# Reshaping a minibinder against a Niallia ASCH domain protein

The target is an ASCH domain-containing protein from Niallia, possibly one domain of it: MMHYEMKLYDEYFELVRKKIKKYEIRLNDEKRKVIEKGDTINFSNYSFPNKYITVVVKEKQYFHSFEDILNYTPLNSIGFLGESIESALDKIYKIYNENEERKLGVILLKIEPILIKNTEYNKNTITI

The starting design is a helical minibinder of 64 residues: NMPPELRQMIEIMKKYSDDELIAMLKDPAQRKAMAEKYGQEMADNLLELYEGADPALLAFLKSQ

Backbone model:
């Protein structure tokens, strides 16, 4: 079992914690190519660095494009609540370059939370 | 490198049989004792894991 570190914006972090977001999408870059079923990902929160969610990778699928993923998978389960495919693609392409998408392809990871640390770390109150 | 809280969770899972841990988590007094010993968040994580996870996932985690 390999362990990977990734980050999520708070909005998507909370959807994973609530088991609404069941899939992660990424470019199939060098870091993502090595992820396999049974591996774990520790998602830290950009806004709250002491919060994390450890997930197990249940499935990994390769697609040629993010649009192919959005046609394959319910948008809510990826984290695009109440959005059209077009609106979701607009958000995706603010983050990812279409040339890199064509070059590398994309992956769909089915994820399941196995450990949630949602408590603020209070060790800053340690008496000196 | 496994997060410290994940390592602790796995060590607890190895300490008890699945039947023992399920019984402890379902009993309010024993669940409270686990929360006092390991923390409320750990007890909540163990309960959620055992209520929701399939046996293959539990076995896989315990093999770590």
């Amino acid at each position: 079992m390999m362990h990977y570190e990734m980050k999520l914006y708070d909005e998507y972090f909370e959807l994973v914690r609530k088991k609404i977001k069941k899939y992660e999408i990424r470019l199939n870059d060098e870091k993502r190519k090595v992820i396999e079923k049974g591996d774990t990902i520790n998602f830290s929160n950009y806004s709250f660095p002491n919060k994390y969610i450890t997930v197990v990778v249940k499935e990994k699928q390769y697609f040629h494009s993010f649009e192919d993923i959005l046609n394959y998978t319910p948008l809510n389960s990826i984290g695009f609540l109440g959005e059209s495919i077009e609106s979701a693609l607009d958000k995706i392409y603010k983050i990812y370059n279409e040339n890199e998408e064509r070059k590398l392809g994309v992956i769909l990871l089915k994820i399941e939370p196995i450990l949630i640390k949602n408590t603020e770390y209070n060790k800053n109150t340690i008496t000196i | 490198n496994m997060p410290p809280e994940l390592r602790q969770m796995i060590e607890i899972m190895k300490k008890y049989s699945d039947d023992e841990l399920i019984a402890m988590l379902k009993d309010p007094a024993q669940r409270k004792a686990m929360a006092e010993k390991y923390g409320q968040e750990m007890a909540d994580n163990l309960l959620e894991l055992y209520e929701g996870a399939d046996p293959a996932l539990l076995a896989f985690l315990k093999s770590q």

The site lies mostly on the target's strands. It includes a hydrophobic stretch from Ile114 to Ile116, along with His3, Gly38, Thr40, Tyr52, Thr54 and Val56, and the positive charges of Lys58 and Lys117. Target loops add Met1, Lys19, Asn118 and Thr119. The binder meets this surface with helices 1, 4 and 5 and nearby loops.

Structures and outcomes alike are computed, not measured, with each change judged by how favorable its predicted interface looks. Every trial starts from the best design so far and is compared with it.

## 1. p.Leu57His

The binder's Leu57, in helix 5, rests against the target's Val56. Can a polar ring take its place?

The variant ranks far lower, and leucine stays. No reliable bound arrangement emerges, so there are no new contacts to read. Valine offers histidine no hydrogen bond, which suggests that this spot prefers a nonpolar side chain.

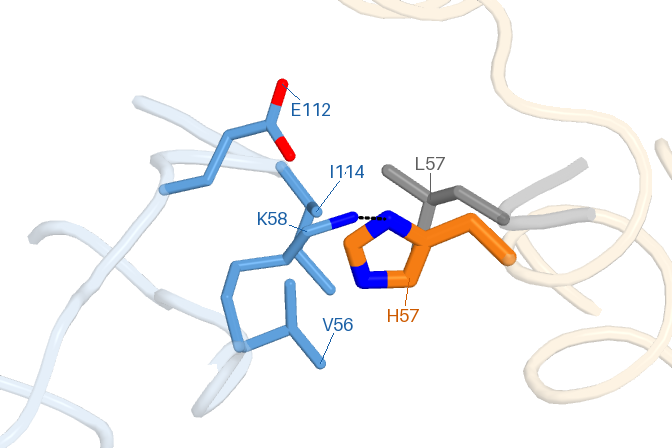
The site of p.Leu57His, with the old side chain gray, the new one orange, and target Val56, Lys58, Glu112 and Ile114 blue. These views use one predicted model apiece and draw its polar contacts as dashes; the text goes by what most predictions agree on, which may be fewer bonds.

## 2. p.Leu6Tyr/p.Met9Leu

In helix 1, binder Leu6 packs against target Ile114, while binder Met9 only grazes that residue and its neighbor Leu115. What happens with an aromatic ring at the first position and a branched chain at the second?

The predicted effect is strongly negative, and the pair is dropped. The model cannot place the binder with confidence. Tyrosine may be too bulky at position 6, though the leucine could also be responsible.

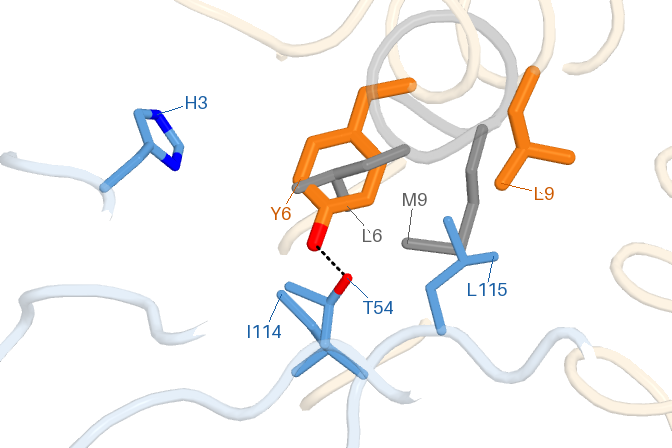
p.Leu6Tyr/p.Met9Leu beside target His3, Thr54, Ile114 and Leu115.

## 3. p.Met9Lys/p.Phe60Tyr

Binder Met9 brushes the target's hydrophobic stretch, and Phe60, in helix 5, lies against target Met1 and Gly38. How do hydrogen-bond donors fare at both positions?

The pair is predicted to be harmless, but brings no gain and is not kept. Lys9 bonds to the backbone of target Ile114, and Tyr60 preserves the old packing while bonding to the backbone of target Gly38. Binder Glu5 gains a salt bridge to target Lys117, but it and Pro3 lose their packing on target Tyr52. The gains and losses may cancel.

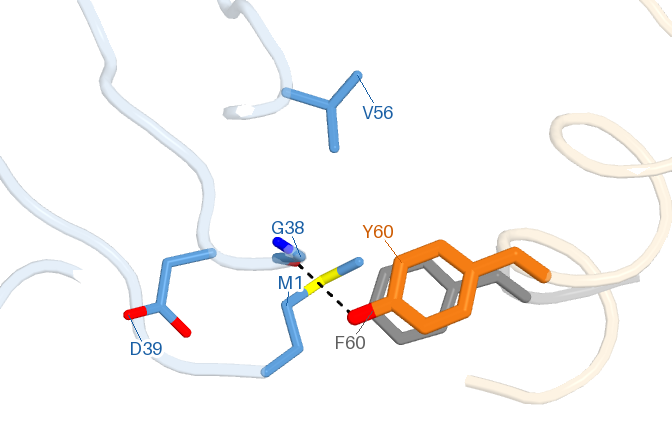
p.Phe60Tyr with target Met1, Gly38, Asp39 and Val56.

## 4. p.Glu41Lys/p.Phe60Leu

Binder Glu41, in helix 4, packs on target Lys117 and hydrogen-bonds to target Asn118 and Thr119. Phe60 covers target Met1 and Gly38. What follows from reversing the charge of one and removing the ring of the other?

This variant comes out behind in the prediction and is set aside. Leu60 keeps the same partners, whereas Lys41 retains the packing but loses the hydrogen bonds. Lysine cannot accept bonds as glutamate does, and it puts a positive charge beside another. That is a plausible cost, although the missing ring may matter too.

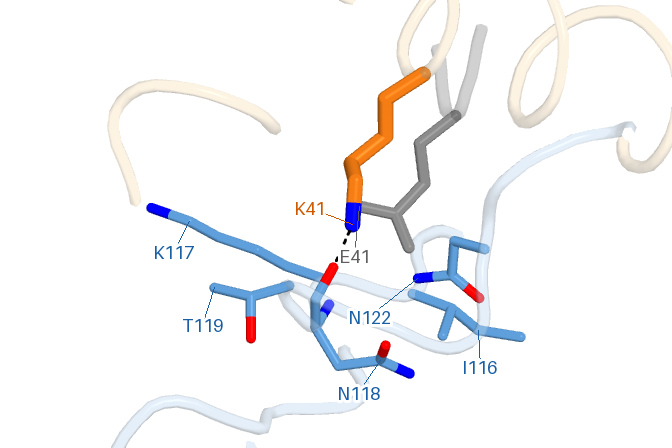
p.Glu41Lys near target Ile116, Lys117, Asn118, Thr119 and Asn122.

## 5. p.Glu41Lys/p.Ala53Leu

Binder Glu41 bonds to the target's Asn118 and Thr119, while Ala53 sits in a binder loop with no lasting target contact. How does the charge reversal behave alongside a larger loop residue?

It scores far below the best design so far and is discarded. No dependable complex is predicted. The shared lysine again casts suspicion on position 41, but the steeper fall suggests that its partner replacement also matters.

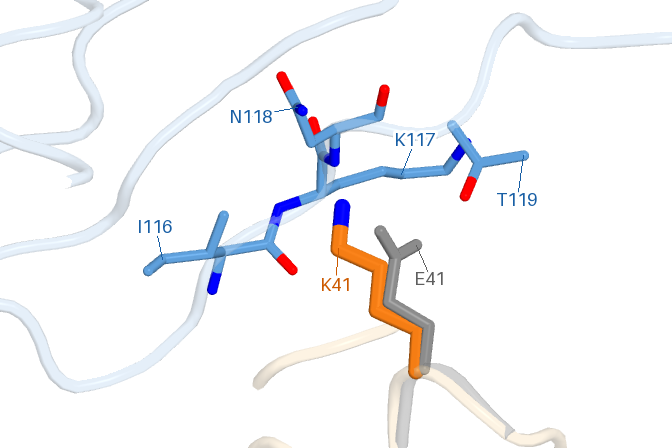
p.Glu41Lys laid onto the earlier design's pose, with target Ile116, Lys117, Asn118 and Thr119.

## 6. p.Asp54Tyr/p.Gln64Gly

The binder's loop residue Asp54 forms a salt bridge with target Lys58, and its terminal Gln64 leans on target Met1. Where do a neutral ring and a glycine leave the design?

They leave it ranking lower, so neither is retained. Tyr54 packs on the lysine and hydrogen-bonds to it, while Gly64 hardly reaches the methionine. Losing the charge pair, the terminal packing, or both could account for the decline.

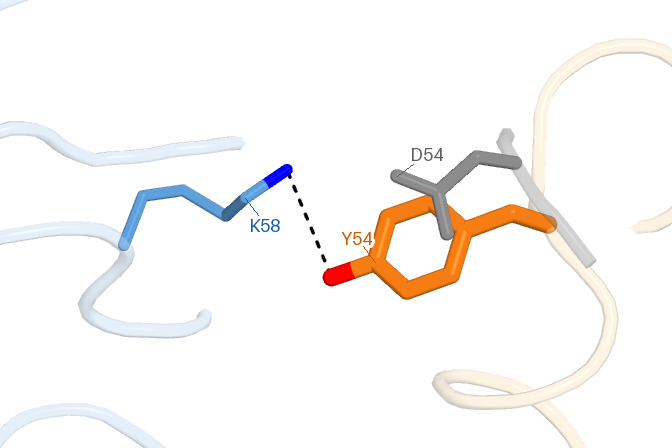
p.Asp54Tyr facing target Lys58.

## 7. p.Gln64Tyr

Binder Gln64 touches the target's Met1. What does a large aromatic side chain do here on its own?

The replacement is predicted to be harmful, and glutamine remains. Tyr64 hydrogen-bonds to target Thr40 but gives up Met1. Since glycine also weakened that contact, staying against the methionine may be worth more than the new bond.

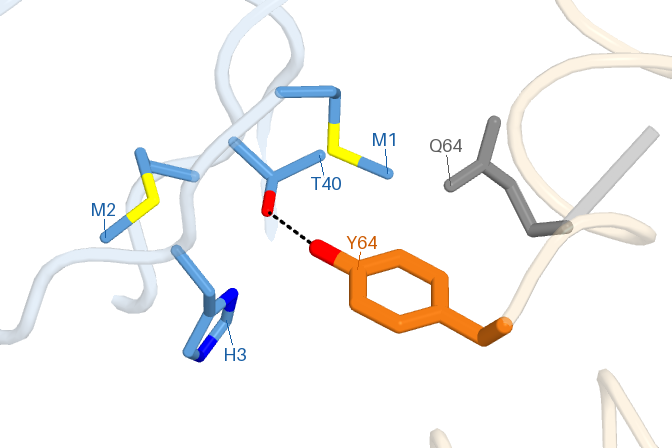
p.Gln64Tyr with target Met1, Met2, His3 and Thr40.

## 8. p.Leu6Ile/p.Leu49Ile

Binder Leu6 and Leu49, from helices 1 and 4, both press on target Ile114. Does it matter where their side chains branch?

The isoleucine version ranks lower and is not adopted. Both residues still touch target Ile114, and Ile6 also reaches target Thr54 and Leu115. Elsewhere, however, binder Glu41 loses a bond to target Thr119, and Pro3 slips off target Tyr52. Branching next to the backbone suits helices less well and may shift the fit.

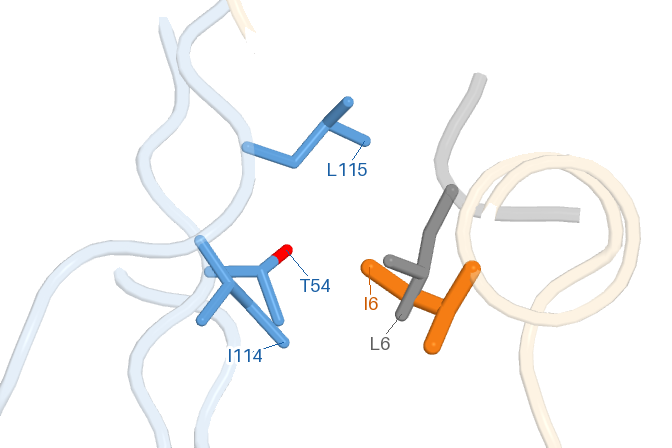
p.Leu6Ile against target Thr54, Ile114 and Leu115.

## 9. p.Glu41Leu/p.Asn45Met

Binder Glu41 bonds to the target's Asn118 and Thr119. One helical turn away, Asn45 packs on target Leu115 and Ile116 and bonds to the latter's backbone. Can hydrophobic side chains serve in these places?

The pair comes out far behind in the prediction and is abandoned. The binder finds no convincing placement. Neither new side chain can reproduce the old hydrogen bonds, so polar target groups would probably be covered without partners.

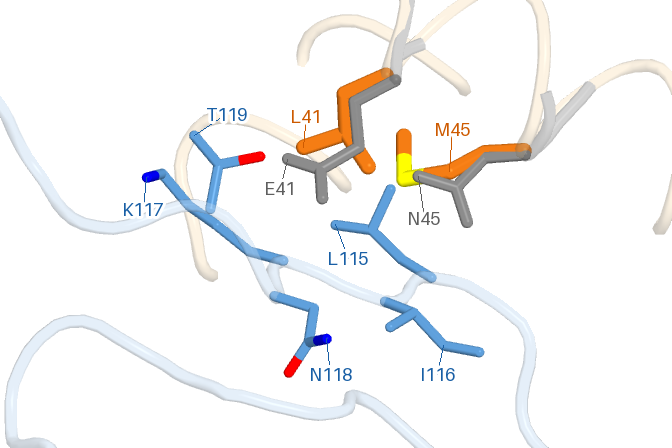
p.Glu41Leu/p.Asn45Met laid onto the earlier design's pose, along target Leu115 through Thr119.

## 10. p.Glu5His

Binder Glu5, in helix 1, hydrogen-bonds to target Tyr52 and packs against it and target Lys117. What does exchanging the acid for histidine bring?

The predicted effect is positive, and this becomes the best design so far. His5 packs on target Tyr52 and Leu115 and bonds to target Thr54. Binder Met9 settles against target Ile114, although Pro3 loses contact with target Asn42 and Tyr52. A polar ring seems to suit this mixture of aromatic, aliphatic and hydroxyl groups better than a carboxylate does.

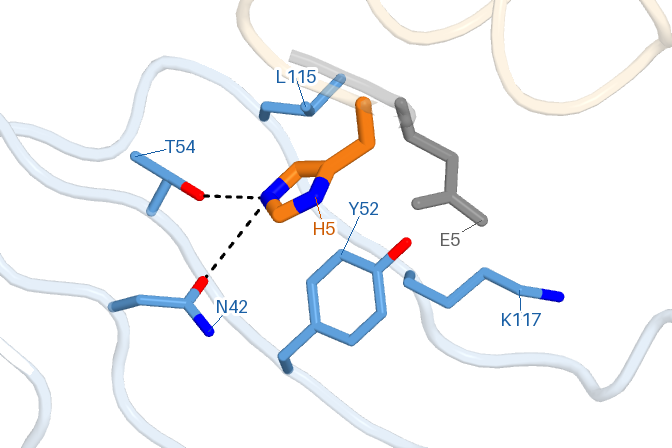
p.Glu5His among target Asn42, Tyr52, Thr54, Leu115 and Lys117.

## 11. p.Ile10Val/p.Asn45Val

Binder Ile10, in helix 1, has no persistent contact with the target, whereas Asn45 bonds to the backbone of target Ile116. How does valine do at both?

The variant scores far below its parent and is dropped. Its bound position is too uncertain to interpret. Valine cannot make asparagine's side-chain bond, which is a likely cause, but shortening residue 10 might also disturb the binder's own packing.

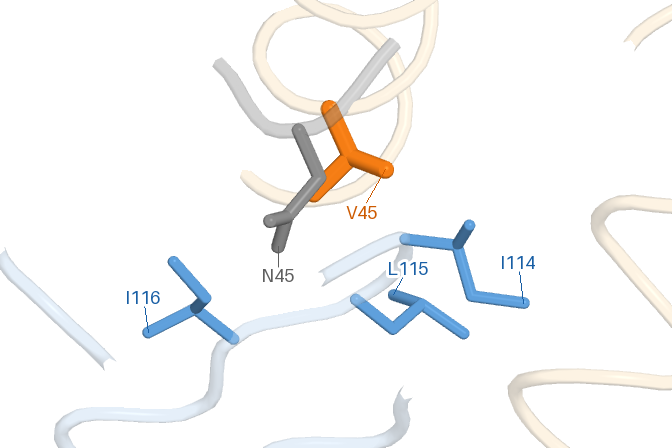
p.Asn45Val beside target Ile114, Leu115 and Ile116.

## 12. p.Gln8Met/p.Gly52Asn

Neither Gln8 in the binder's helix 1 nor Gly52 in its helix 4 steadily touches the target. Will changing them make a difference?

Together they are predicted to be helpful, and both are carried forward. Met8 still has no regular partner, and Asn52 only skims target Lys19, while binder Leu6 gains packing on target Thr40. These contacts explain little. Replacing a flexible glycine might steady the helix, but that is conjecture.

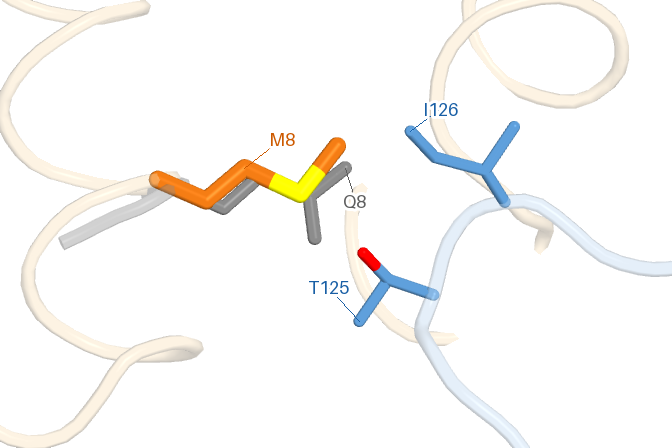
p.Gln8Met with target Thr125 and Ile126.

## 13. p.Met9Tyr/p.Phe60His

Binder Met9 now packs on target Ile114 and Leu115, and Phe60 still lies on target Met1 and Gly38. What comes of placing a polar ring at each?

The design ranks higher, and both replacements stay. Each preserves the old packing and adds a backbone hydrogen bond, Tyr9 to target Ile114 and His60 to target Gly38. Binder Gln64 also bonds to the backbone of target Met1.

Trial 3 reached the same backbones from positions 9 and 60 without a gain, so those bonds are not the whole explanation. Tyr9 may help by combining its bond with packing that lysine lacked, but His60 and the intervening changes could matter as well.

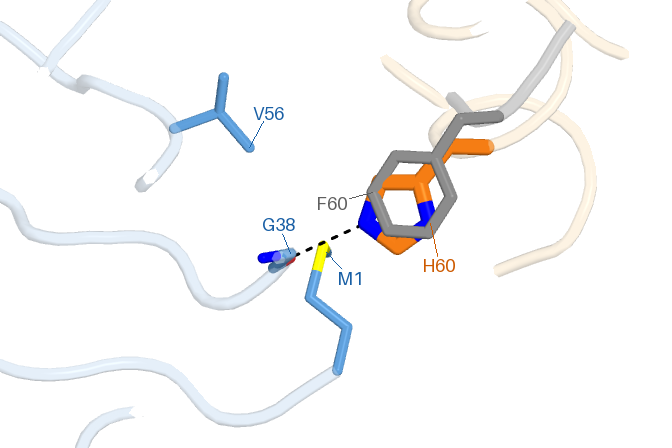
p.Phe60His with target Met1, Gly38 and Val56.

## 14. p.Leu57Phe/p.Leu61Phe

In helix 5, binder Leu57 meets target Val56, and Leu61 meets target Ile114. How does the interface respond to larger hydrophobic side chains?

The predicted effect is sharply negative, so the leucines remain. Phe57 spreads across target Met1, Thr40, Val56 and Ile114, while Phe61 leaves Ile114 for Met1. Binder Tyr9 loses its backbone bond. The extra bulk probably disrupts the fit. Given the histidine result, position 57 may need modest size as well as nonpolar character.

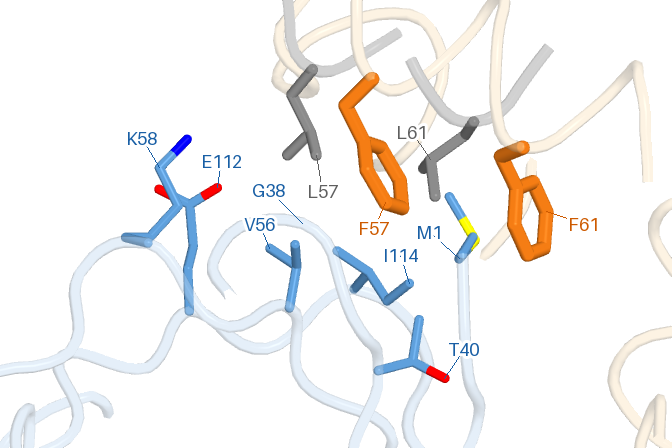
p.Leu57Phe/p.Leu61Phe with target Met1, Gly38, Thr40, Val56, Lys58, Glu112 and Ile114.

## 15. p.Lys15Ala/p.Leu21Met

Binder Lys15 in helix 1 and Leu21 in helix 2 make no sustained target contacts. What is the effect of alanine and methionine there?

This pair comes out ahead in the prediction and joins the design. Neither new residue engages the target, and binder Glu41 even loses packing on target Thr119. The contacts do not explain the gain, which may arise within the binder's fold.

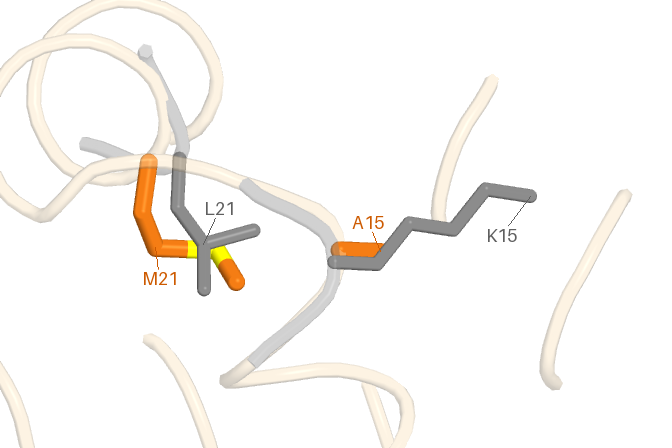
p.Lys15Ala/p.Leu21Met, with no target residue near enough to draw.

## 16. p.Asn45Gln

Binder Asn45 packs on target Leu115 and Ile116 and bonds to the backbone of Ile116. What happens when its amide sits one carbon farther out?

The variant ranks far lower, and asparagine is kept. Gln45 makes the same contacts, so they alone cannot explain the drop. Binder Asp54 now lies near the like-charged target Glu112, hinting that the longer side chain shifts the binder unfavorably.

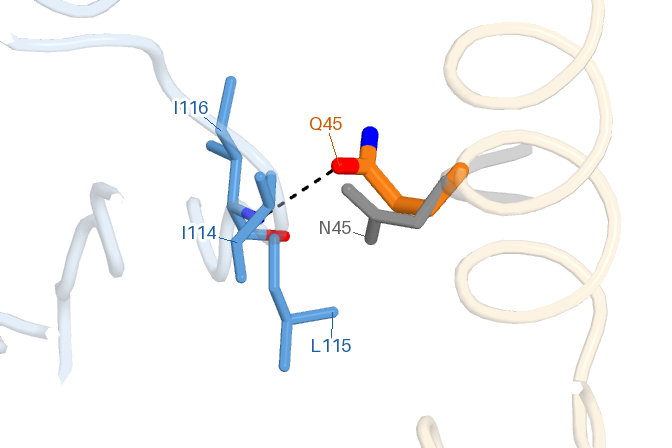
p.Asn45Gln alongside target Ile114, Leu115 and Ile116.

## What this target wants from a binder

The best design overall comes from trial 15: NMPPHLRMYIEIMKAYSDDEMIAMLKDPAQRKAMAEKYGQEMADNLLELYENADPALLAHLKSQ

It carries p.Glu5His/p.Gln8Met/p.Met9Tyr/p.Lys15Ala/p.Leu21Met/p.Gly52Asn/p.Phe60His. It ranks far above the starting design, and its interface is predicted with confidence.

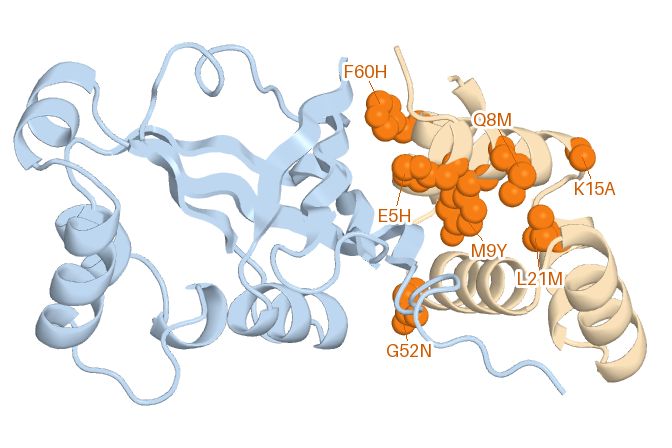
The whole final complex, with the target pale blue, the binder pale orange, and side chains that differ from the start as orange spheres.

The predictions favor a hydrophobic center made of leucines: binder Leu49 and Leu61 on target Ile114, Leu57 on target Val56, and Leu6, which ends up on target Thr40 and Thr54. Variants with rings or isoleucines in this group all rank lower.

Around that center, they favor polar groups that meet the target's backbone. Binder Asn45, which bonds to target Ile116, is especially demanding, since even glutamine is strongly disfavored. Binder Glu41 bonds to target Asn118, and variants with lysine or leucine there fall behind.

Polar rings are favored at binder position 5, where histidine rests on target Tyr52, and jointly at 9 and 60, where tyrosine and histidine combine packing with bonds to target Ile114 and Gly38. At the edges, the best design keeps Gln64 on target Met1, Asp54 paired with target Lys58, and Glu48, never varied, paired with target Lys19. The predictions argue against trading these arrangements for extra bulk, because touching more of the target does not by itself improve the modelled fit.